# Designing a minibinder for an arginine-rich flavodoxin-like surface

Arginine is the signature residue of this site, recurring across the helices and loops of a flavodoxin-like domain-containing protein from Georgenia. Its side chain offers a partner both a positive charge and a long stem to lean against.

Target sequence: MGAVVVYESELGNTAAVARAVTEGLGTALDVELLDVATAPPPHEVVAQVLVVGGPTHALGMSRPSTRRDAAARGGRVVTTGIREWLGSSGPLSLPVTAFDTHVRHPDLPGHAGRKAARVLLRLGAELLTEPESFYVRDAEGPLLPGELERARDWGRRIGALAARDPAAGPPSPEEKT

The starting binder, a 72-residue miniprotein: MFKNLEEILDFLKEEGFYYDFTDEQYESAKKYVEMNPYRDYDFLKEFILYIKEIGAKLYFKEDDDDDIIPVV

A model of the two together, with the target as the first chain:
């Protein structure tokens, strides 16, 4: 049992952050890093923590049209993003967090990681720590200086939090006696 | 591409935003959109900056902020 990181990336920046987060998590937990295209539905994930990452597209999680625009800019063709992946899920209860990549200027509202976390919470998940944004200069990148180091530090913090006794989370309703 | 103001506003609602326009602000937003026929996602960014400039309120549903959401 360990961490599972599921990510969507068209232009490489979110994948780079996901790898850095995985490196940080790996100081405390075994980590499985999955492209969203091959991940099981969220409710089928068995882990001490699920971390979900995606790029911010047009104020939120990607859509088919925004993924077409990314592909036109030289990105990977992605047919199923984290929005659709989360939509495929039934209820779940494991600890979660999320991250996104986000253009720094202009700093528009809407962060894909925060929106992904909201969906996970509506599905019944527990938020382990606040979602995090990692900043790129432009949609194509690069990540701003220091962001990969910050992603590794964030991954270490998540790993430390999740590696403490998993049963020390909120009391289970079934154990009320 | 967004066809008109209504499509942009529907998109904002779908992303969890809602807005509070006066009649004057609504007409200004509509005119701004109509004068810019190439309405891709880069235009959406310019539109959000425009409505902030004219004093329109844009809220994130989950932020509980009654004031304009900070846009740079």

Every structure and outcome here is a computed prediction, with no binding experiment behind it. Each trial makes substitutions in the incumbent, the best binder so far, and is judged against it.

## The binder's helices and strands

Q: The starting binder has no reliable placement on the target, so its contacts are unknown. Are E14W in helix 1, Y41E in helix 3 and V72R at the tail predicted to strengthen or weaken binding?

A: Predicted to weaken it. The variant also lacks a dependable pose, leaving no contacts to explain why.

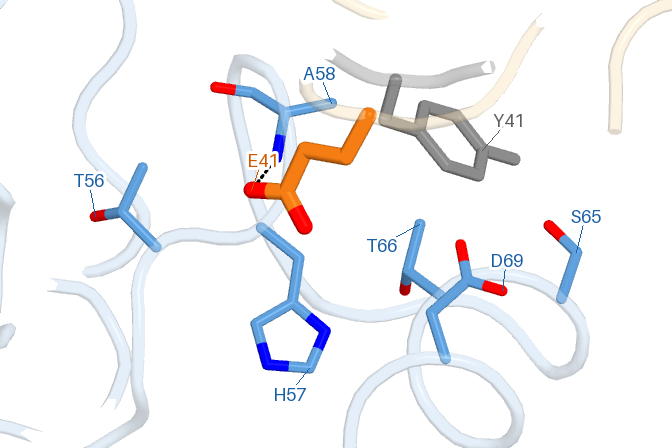
Y41E near target His57, Ala58, Ser65 and Thr66, with the old side chain gray, the new one orange and target residues blue. Dashes in these pictures mark polar contacts in a single prediction; some don't hold up in repeat predictions, and the text doesn't count them.

Q: F11V in helix 1 and F60T in strand 2 shrink two aromatics with no known partners. Does predicted affinity rise or fall?

A: It falls, and the pose stays uncertain. Losing aromatic surface may hurt, but neither substitution can be singled out.

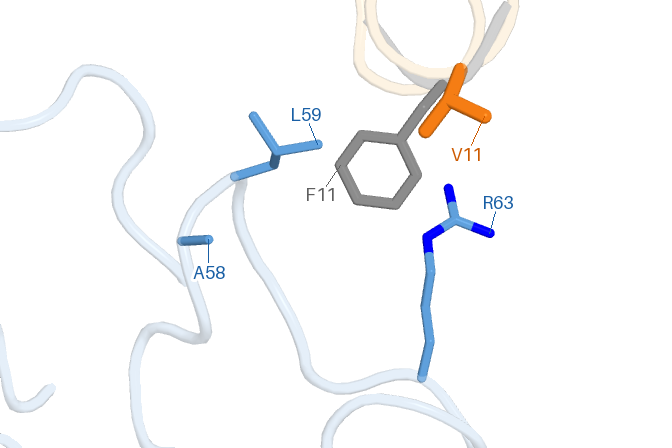
F11V beside target Ala58, Leu59 and Arg63.

Q: Would F60T with D42E in helix 3 and E62N in a loop, again without known contacts, be a step backward?

A: No, the prediction is more like standing still. The variant remains unplaced and is set aside.

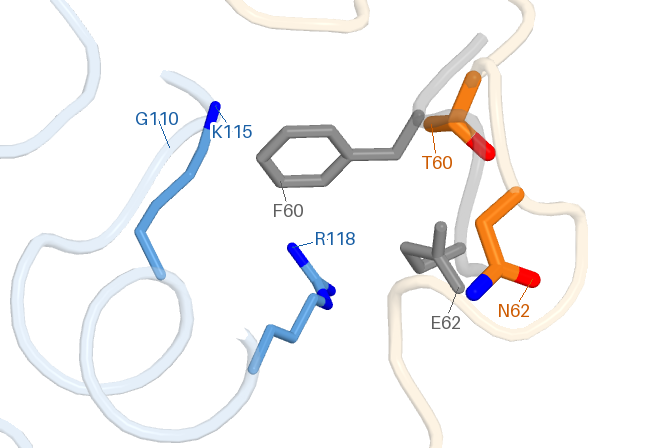
E62N and F60T with target Gly110, Lys115 and Arg118.

Q: Would you expect L12I, F17I and L49I, in the still unplaced helix 1, strand 1 and helix 3, to loosen the binder's hold?

A: No, the modelled hold is about the same. This hydrophobic reshuffle produces no convincing pose and is not kept.

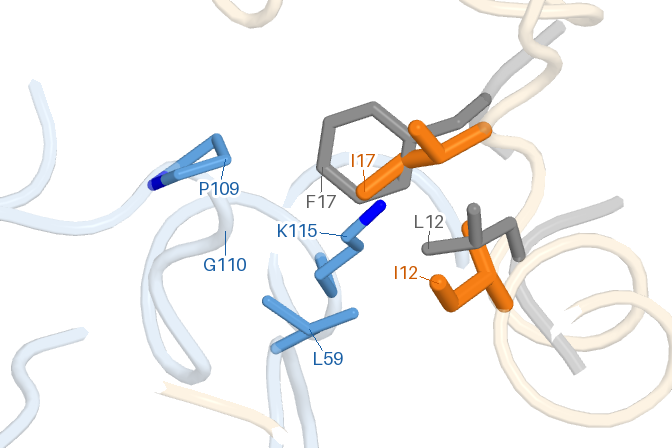
F17I and L12I with target Leu59, Pro109 and Lys115.

Q: Binder Glu14 has no established partner. Is E14L alone an upgrade?

A: No, it is a predicted sideways move. Leu14 rests against target Arg63, but that brings no clear gain, and the starting design remains the incumbent.

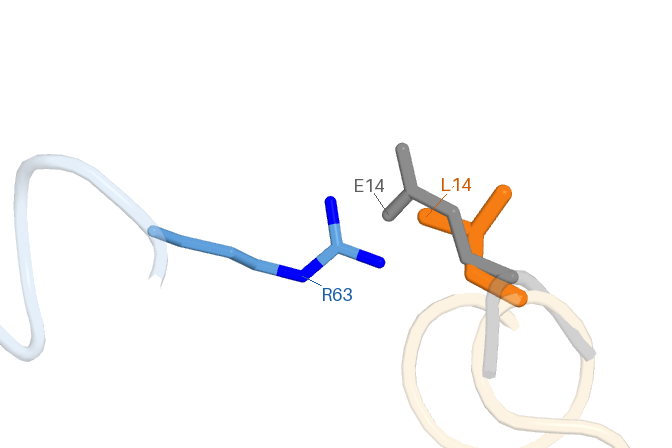
E14L next to target Arg63.

## Strand 2 and the target's proline-rich loop

Q: Q25D alters helix 2 and F60Y adds a hydroxyl in strand 2, both at positions with no known contacts. Do they make the binder less effective?

A: No, it is predicted to be more effective, and becomes the incumbent. Binder Tyr60 lies against target Pro109 and Gly110, while Asp25 finds no lasting partner. Aromatic rings sit well on proline, making tyrosine the likelier contributor, though the pair is not separated.

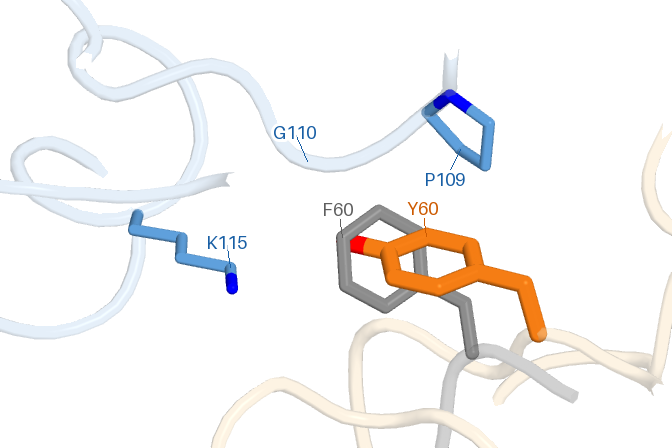
F60Y with target Pro109, Gly110 and Lys115.

Q: Binder Tyr60 now covers Pro109 and Gly110, and binder Glu62 grazes target Arg114 and Arg118. Are Y60W and E62Q predicted to strengthen or weaken binding?

A: Predicted to weaken it greatly, with no reliable pose left. The larger ring may fit poorly, or the lost negative charge may matter near the arginines.

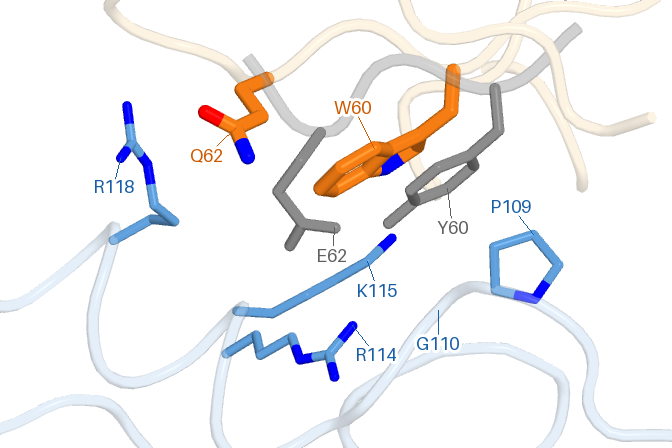
Y60W and E62Q with target Pro109, Gly110, Arg114 and Arg118.

## The charged patch and its neighbours

Q: Binder Glu14 forms a salt bridge with target Arg63. Glu15 pairs with target Arg63, Arg83 and Lys115, with a backbone hydrogen bond to that lysine, and Leu44 brushes target Ala58 and Leu59. Do E14T, E15H and L44Q gain or lose affinity?

A: They lose a great deal of predicted affinity, and the pose becomes uncertain. Removing two acids from a strongly positive patch is a plausible cause.

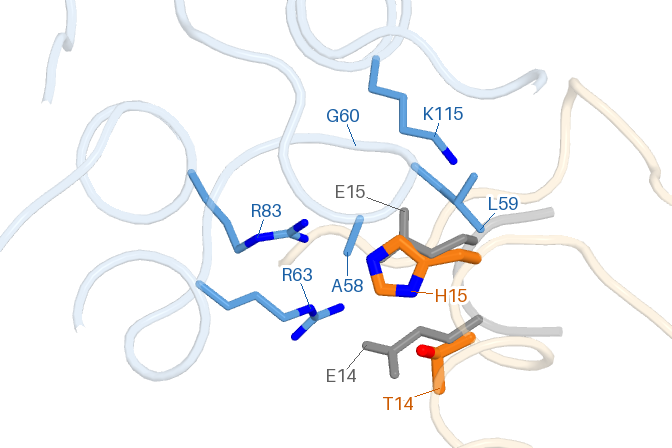
E15H and E14T with target Arg63, Arg83 and Lys115.

Q: Would E14D, E15Y and D63Q, changing those same glutamates plus a binder aspartate paired with target Arg118, be a step backward?

A: Yes, predicted binding worsens sharply and no firm pose emerges. Position 14 stays acidic, though shorter, which suggests that charge there cannot make up for the other losses.

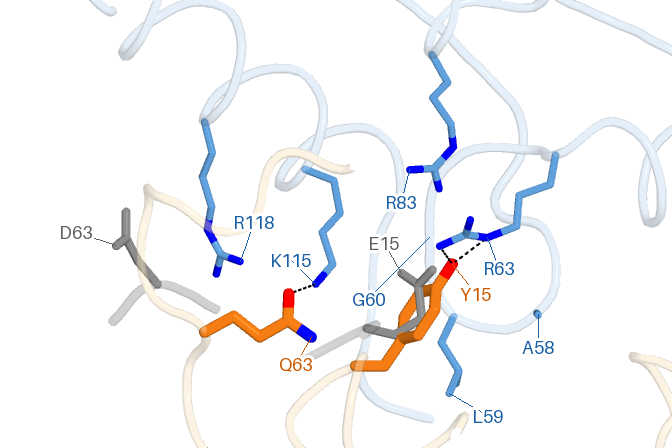
E15Y and D63Q with target Arg63, Arg83, Lys115 and Arg118.

Q: Binder Tyr41 touches target Ala58, Ser65 and Thr66 and hydrogen-bonds to the serine. Would you expect Y41L, with Y60V on the proline loop and E62Y by the arginines, to loosen the hold?

A: Yes, the modelled hold loosens greatly, and the placement is lost. Smaller aliphatic side chains probably cannot cover what the two original rings did, although E62Y could share the blame.

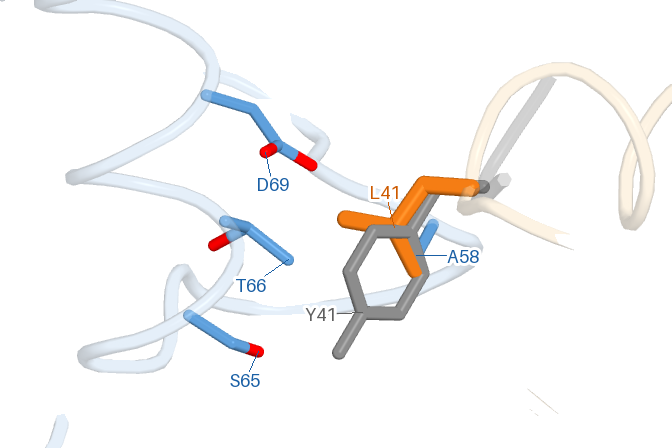
Y41L with target Ala58, Ser65, Thr66 and Asp69.

Q: Binder Ile48 nestles against target Leu59 and Leu108, while Glu62 only skims Arg114 and Arg118. Is I48M with E62R an upgrade?

A: No, it is a large predicted downgrade, without a trustworthy pose. Arg62 may be repelled by the target's arginines, and flexible methionine may fit the leucines less snugly.

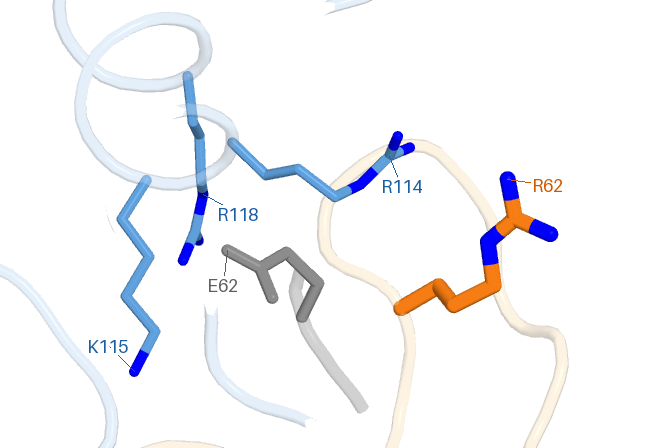
E62R near target Arg114, Lys115 and Arg118.

Q: Binder Glu15 sits in the positive cluster, Leu49 touches target Pro106, and Asp66 has no consistent partner. Do E15L, L49F and D66N make the binder less effective?

A: Yes, far less effective by prediction, with no settled pose. Histidine, tyrosine and now leucine at position 15 all accompany steep losses. That points to the charge of Glu15, though it is never changed alone.

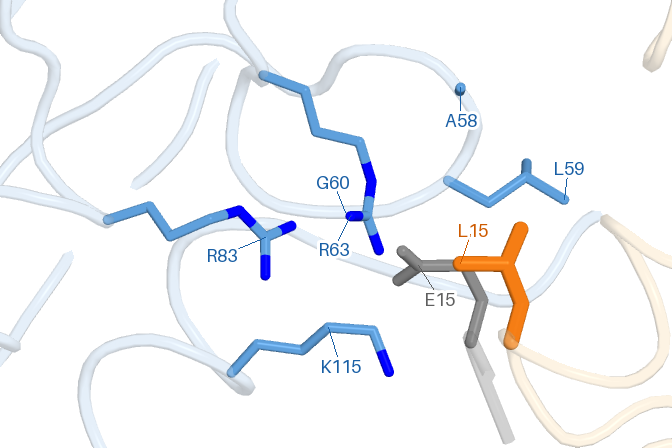
E15L with target Arg63, Arg83 and Lys115.

## Strand 1, helix 3 and the hydrophobic contacts

Q: Binder Phe17 lies against target Leu59 and Pro109. Is F17Q predicted to strengthen or weaken binding?

A: Predicted to weaken it. Gln17 still touches Pro109 and hydrogen-bonds to its backbone, but leaves Leu59, and the binder shifts. Binder Leu58 reaches Pro109, while Tyr60 loses Pro109 and Gly110, and binder Lys45 loses Pro106. The new hydrogen bond apparently does not repay the lost hydrophobic packing.

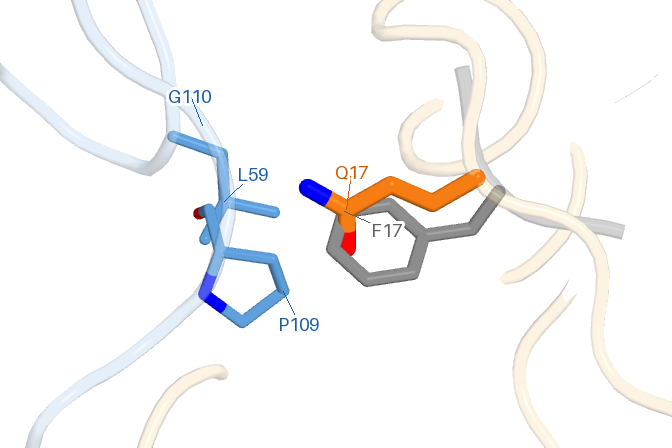
F17Q with target Leu59, Pro109 and Gly110.

Q: Binder Asp42 pairs with target Arg73, and Tyr60 covers Pro109 and Gly110. Do D42E and Y60F gain or lose affinity?

A: They lose predicted affinity, along with a dependable pose. Undoing F60Y hints that the hydroxyl matters, but the contacts do not show how, and the longer acid could also be responsible.

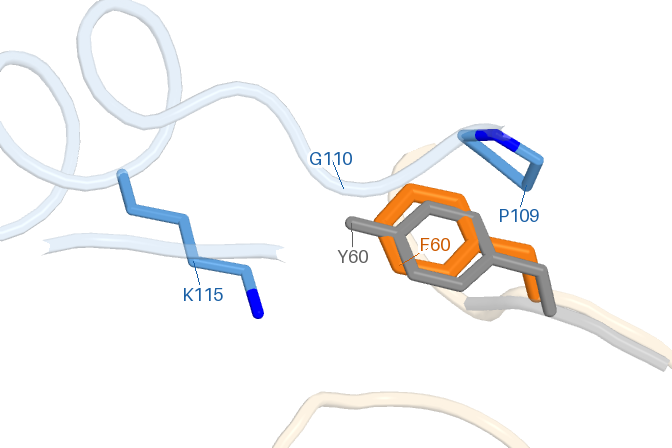
Y60F with target Pro109, Gly110 and Lys115.

Q: Binder Glu14 pairs with target Arg63, and Tyr41 meets target Ala58, Ser65 and Thr66. Would E14G with Y41I be a step backward?

A: Yes, predicted binding is much worse and the placement unclear. Glycine may destabilize helix 1, while isoleucine lacks tyrosine's reach and hydroxyl.

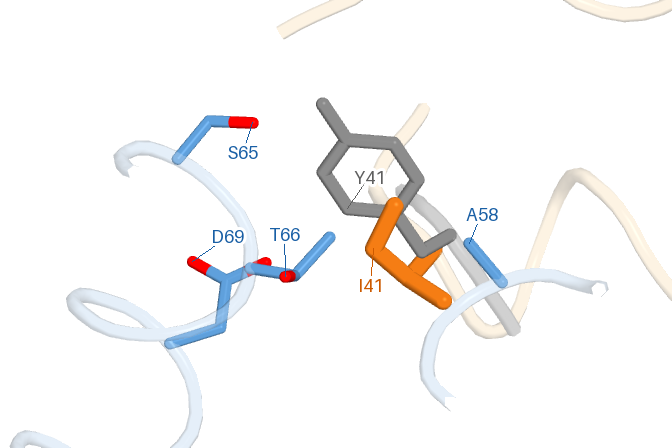
Y41I with target Ala58, Ser65, Thr66 and Asp69.

## Helices 1 and 3 along the arginines

Q: Binder Phe11 rests on target Ala58 and Arg63. Would you expect F11W to loosen the hold?

A: No, the modelled hold tightens greatly, giving a new incumbent. Trp11 keeps both contacts, reaches target Thr66 and hydrogen-bonds to the backbone of Ala58. Indole's broader face and NH donor probably explain the gain.

Elsewhere, binder Asp40 pairs with target Arg73, Tyr41 meets target Asp69, and Leu44 settles on Ala58. Binder Glu14 loses its salt bridge to Arg63, so that link seems dispensable here.

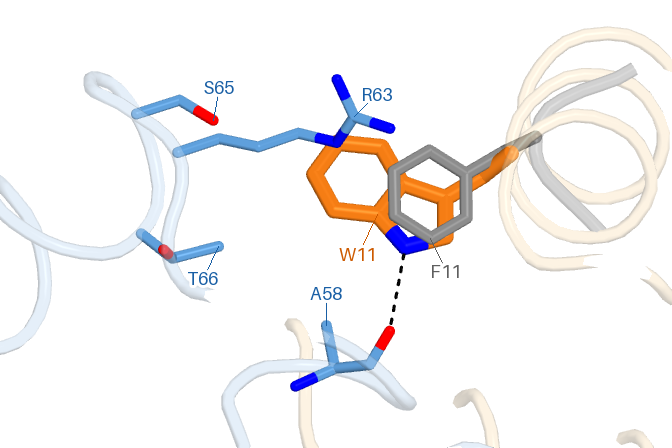
F11W with target Ala58, Arg63, Ser65 and Thr66.

Q: Binder Asp42 and Asp64 form salt bridges with target Arg73 and Arg122 respectively, and Leu49 touches target Pro106. Are D42L, L49E and D64G an upgrade?

A: Yes, a predicted upgrade, and all three are kept. Leu42 packs against target Arg73 and Ala139, Glu49 still meets Pro106, and Gly64 just grazes target Arg118. Binder Met1 and Asp40 gain contact with target Asp69, while Tyr41 trades Ala58 and Ser65 for target His57.

With Asp40 already pairing with Arg73, leucine may be more useful against the arginine's stem than another acid, though no substitution is isolated here.

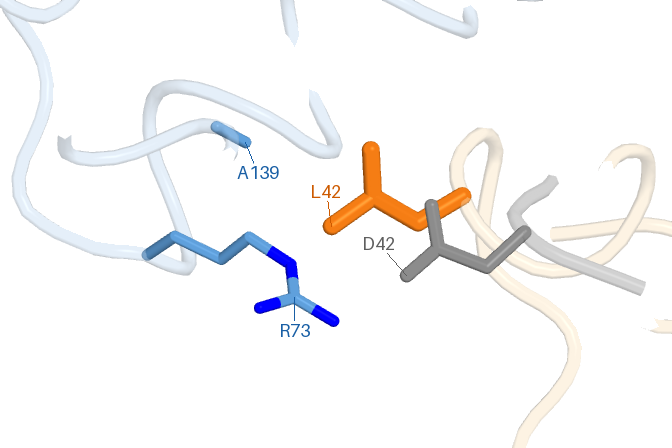
D42L with target Arg73 and Ala139.

## What this target wants

The best design carries F11W, Q25D, D42L, L49E, F60Y and D64G. It is predicted to bind far better than the start, with a confidently modelled interface.

Final sequence: MFKNLEEILDWLKEEGFYYDFTDEDYESAKKYVEMNPYRDYLFLKEFIEYIKEIGAKLYYKEDGDDDIIPVV

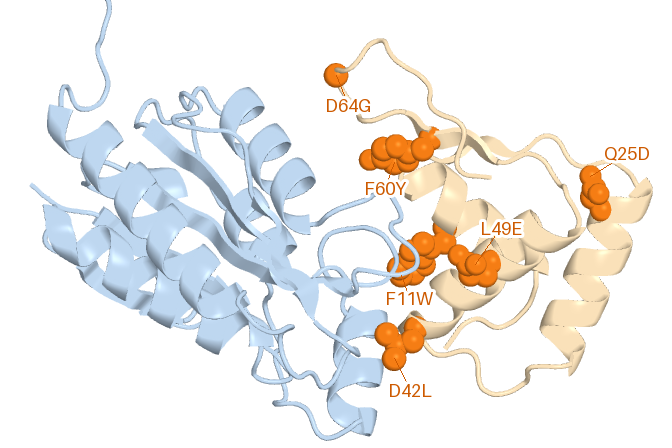
The final complex, with the target pale blue, the binder pale orange and side chains that differ from the start as orange spheres.

The predictions favor a hydrophobic centre over target Ala58, Leu59 and the loop from Pro106 to Gly110. Tryptophan at binder position 11 has the clearest support, combining packing with a backbone hydrogen bond. Phe17, Leu44 and Ile48 cover target Leu59, and Tyr60 lies on the proline loop. Binder Tyr41 spans target His57, Thr66, Asp69 and Ala70, with Leu42 beside it on Arg73 and Ala139.

Around that centre, they favor well-placed acids: binder Glu15 against target Arg63, Arg83 and Lys115, Asp40 against Arg73, Asp63 against Arg122, and Asp65 against Arg118. Not every salt bridge is needed, since those from positions 14, 42 and 64 disappear as the design improves.

They argue against polar glutamine at binder position 17. Less certainly, because these substitutions come in groups, they disfavor removing the acid at 15, replacing the tyrosines at 41 and 60, or putting a positive charge at 62 beside the target's arginines.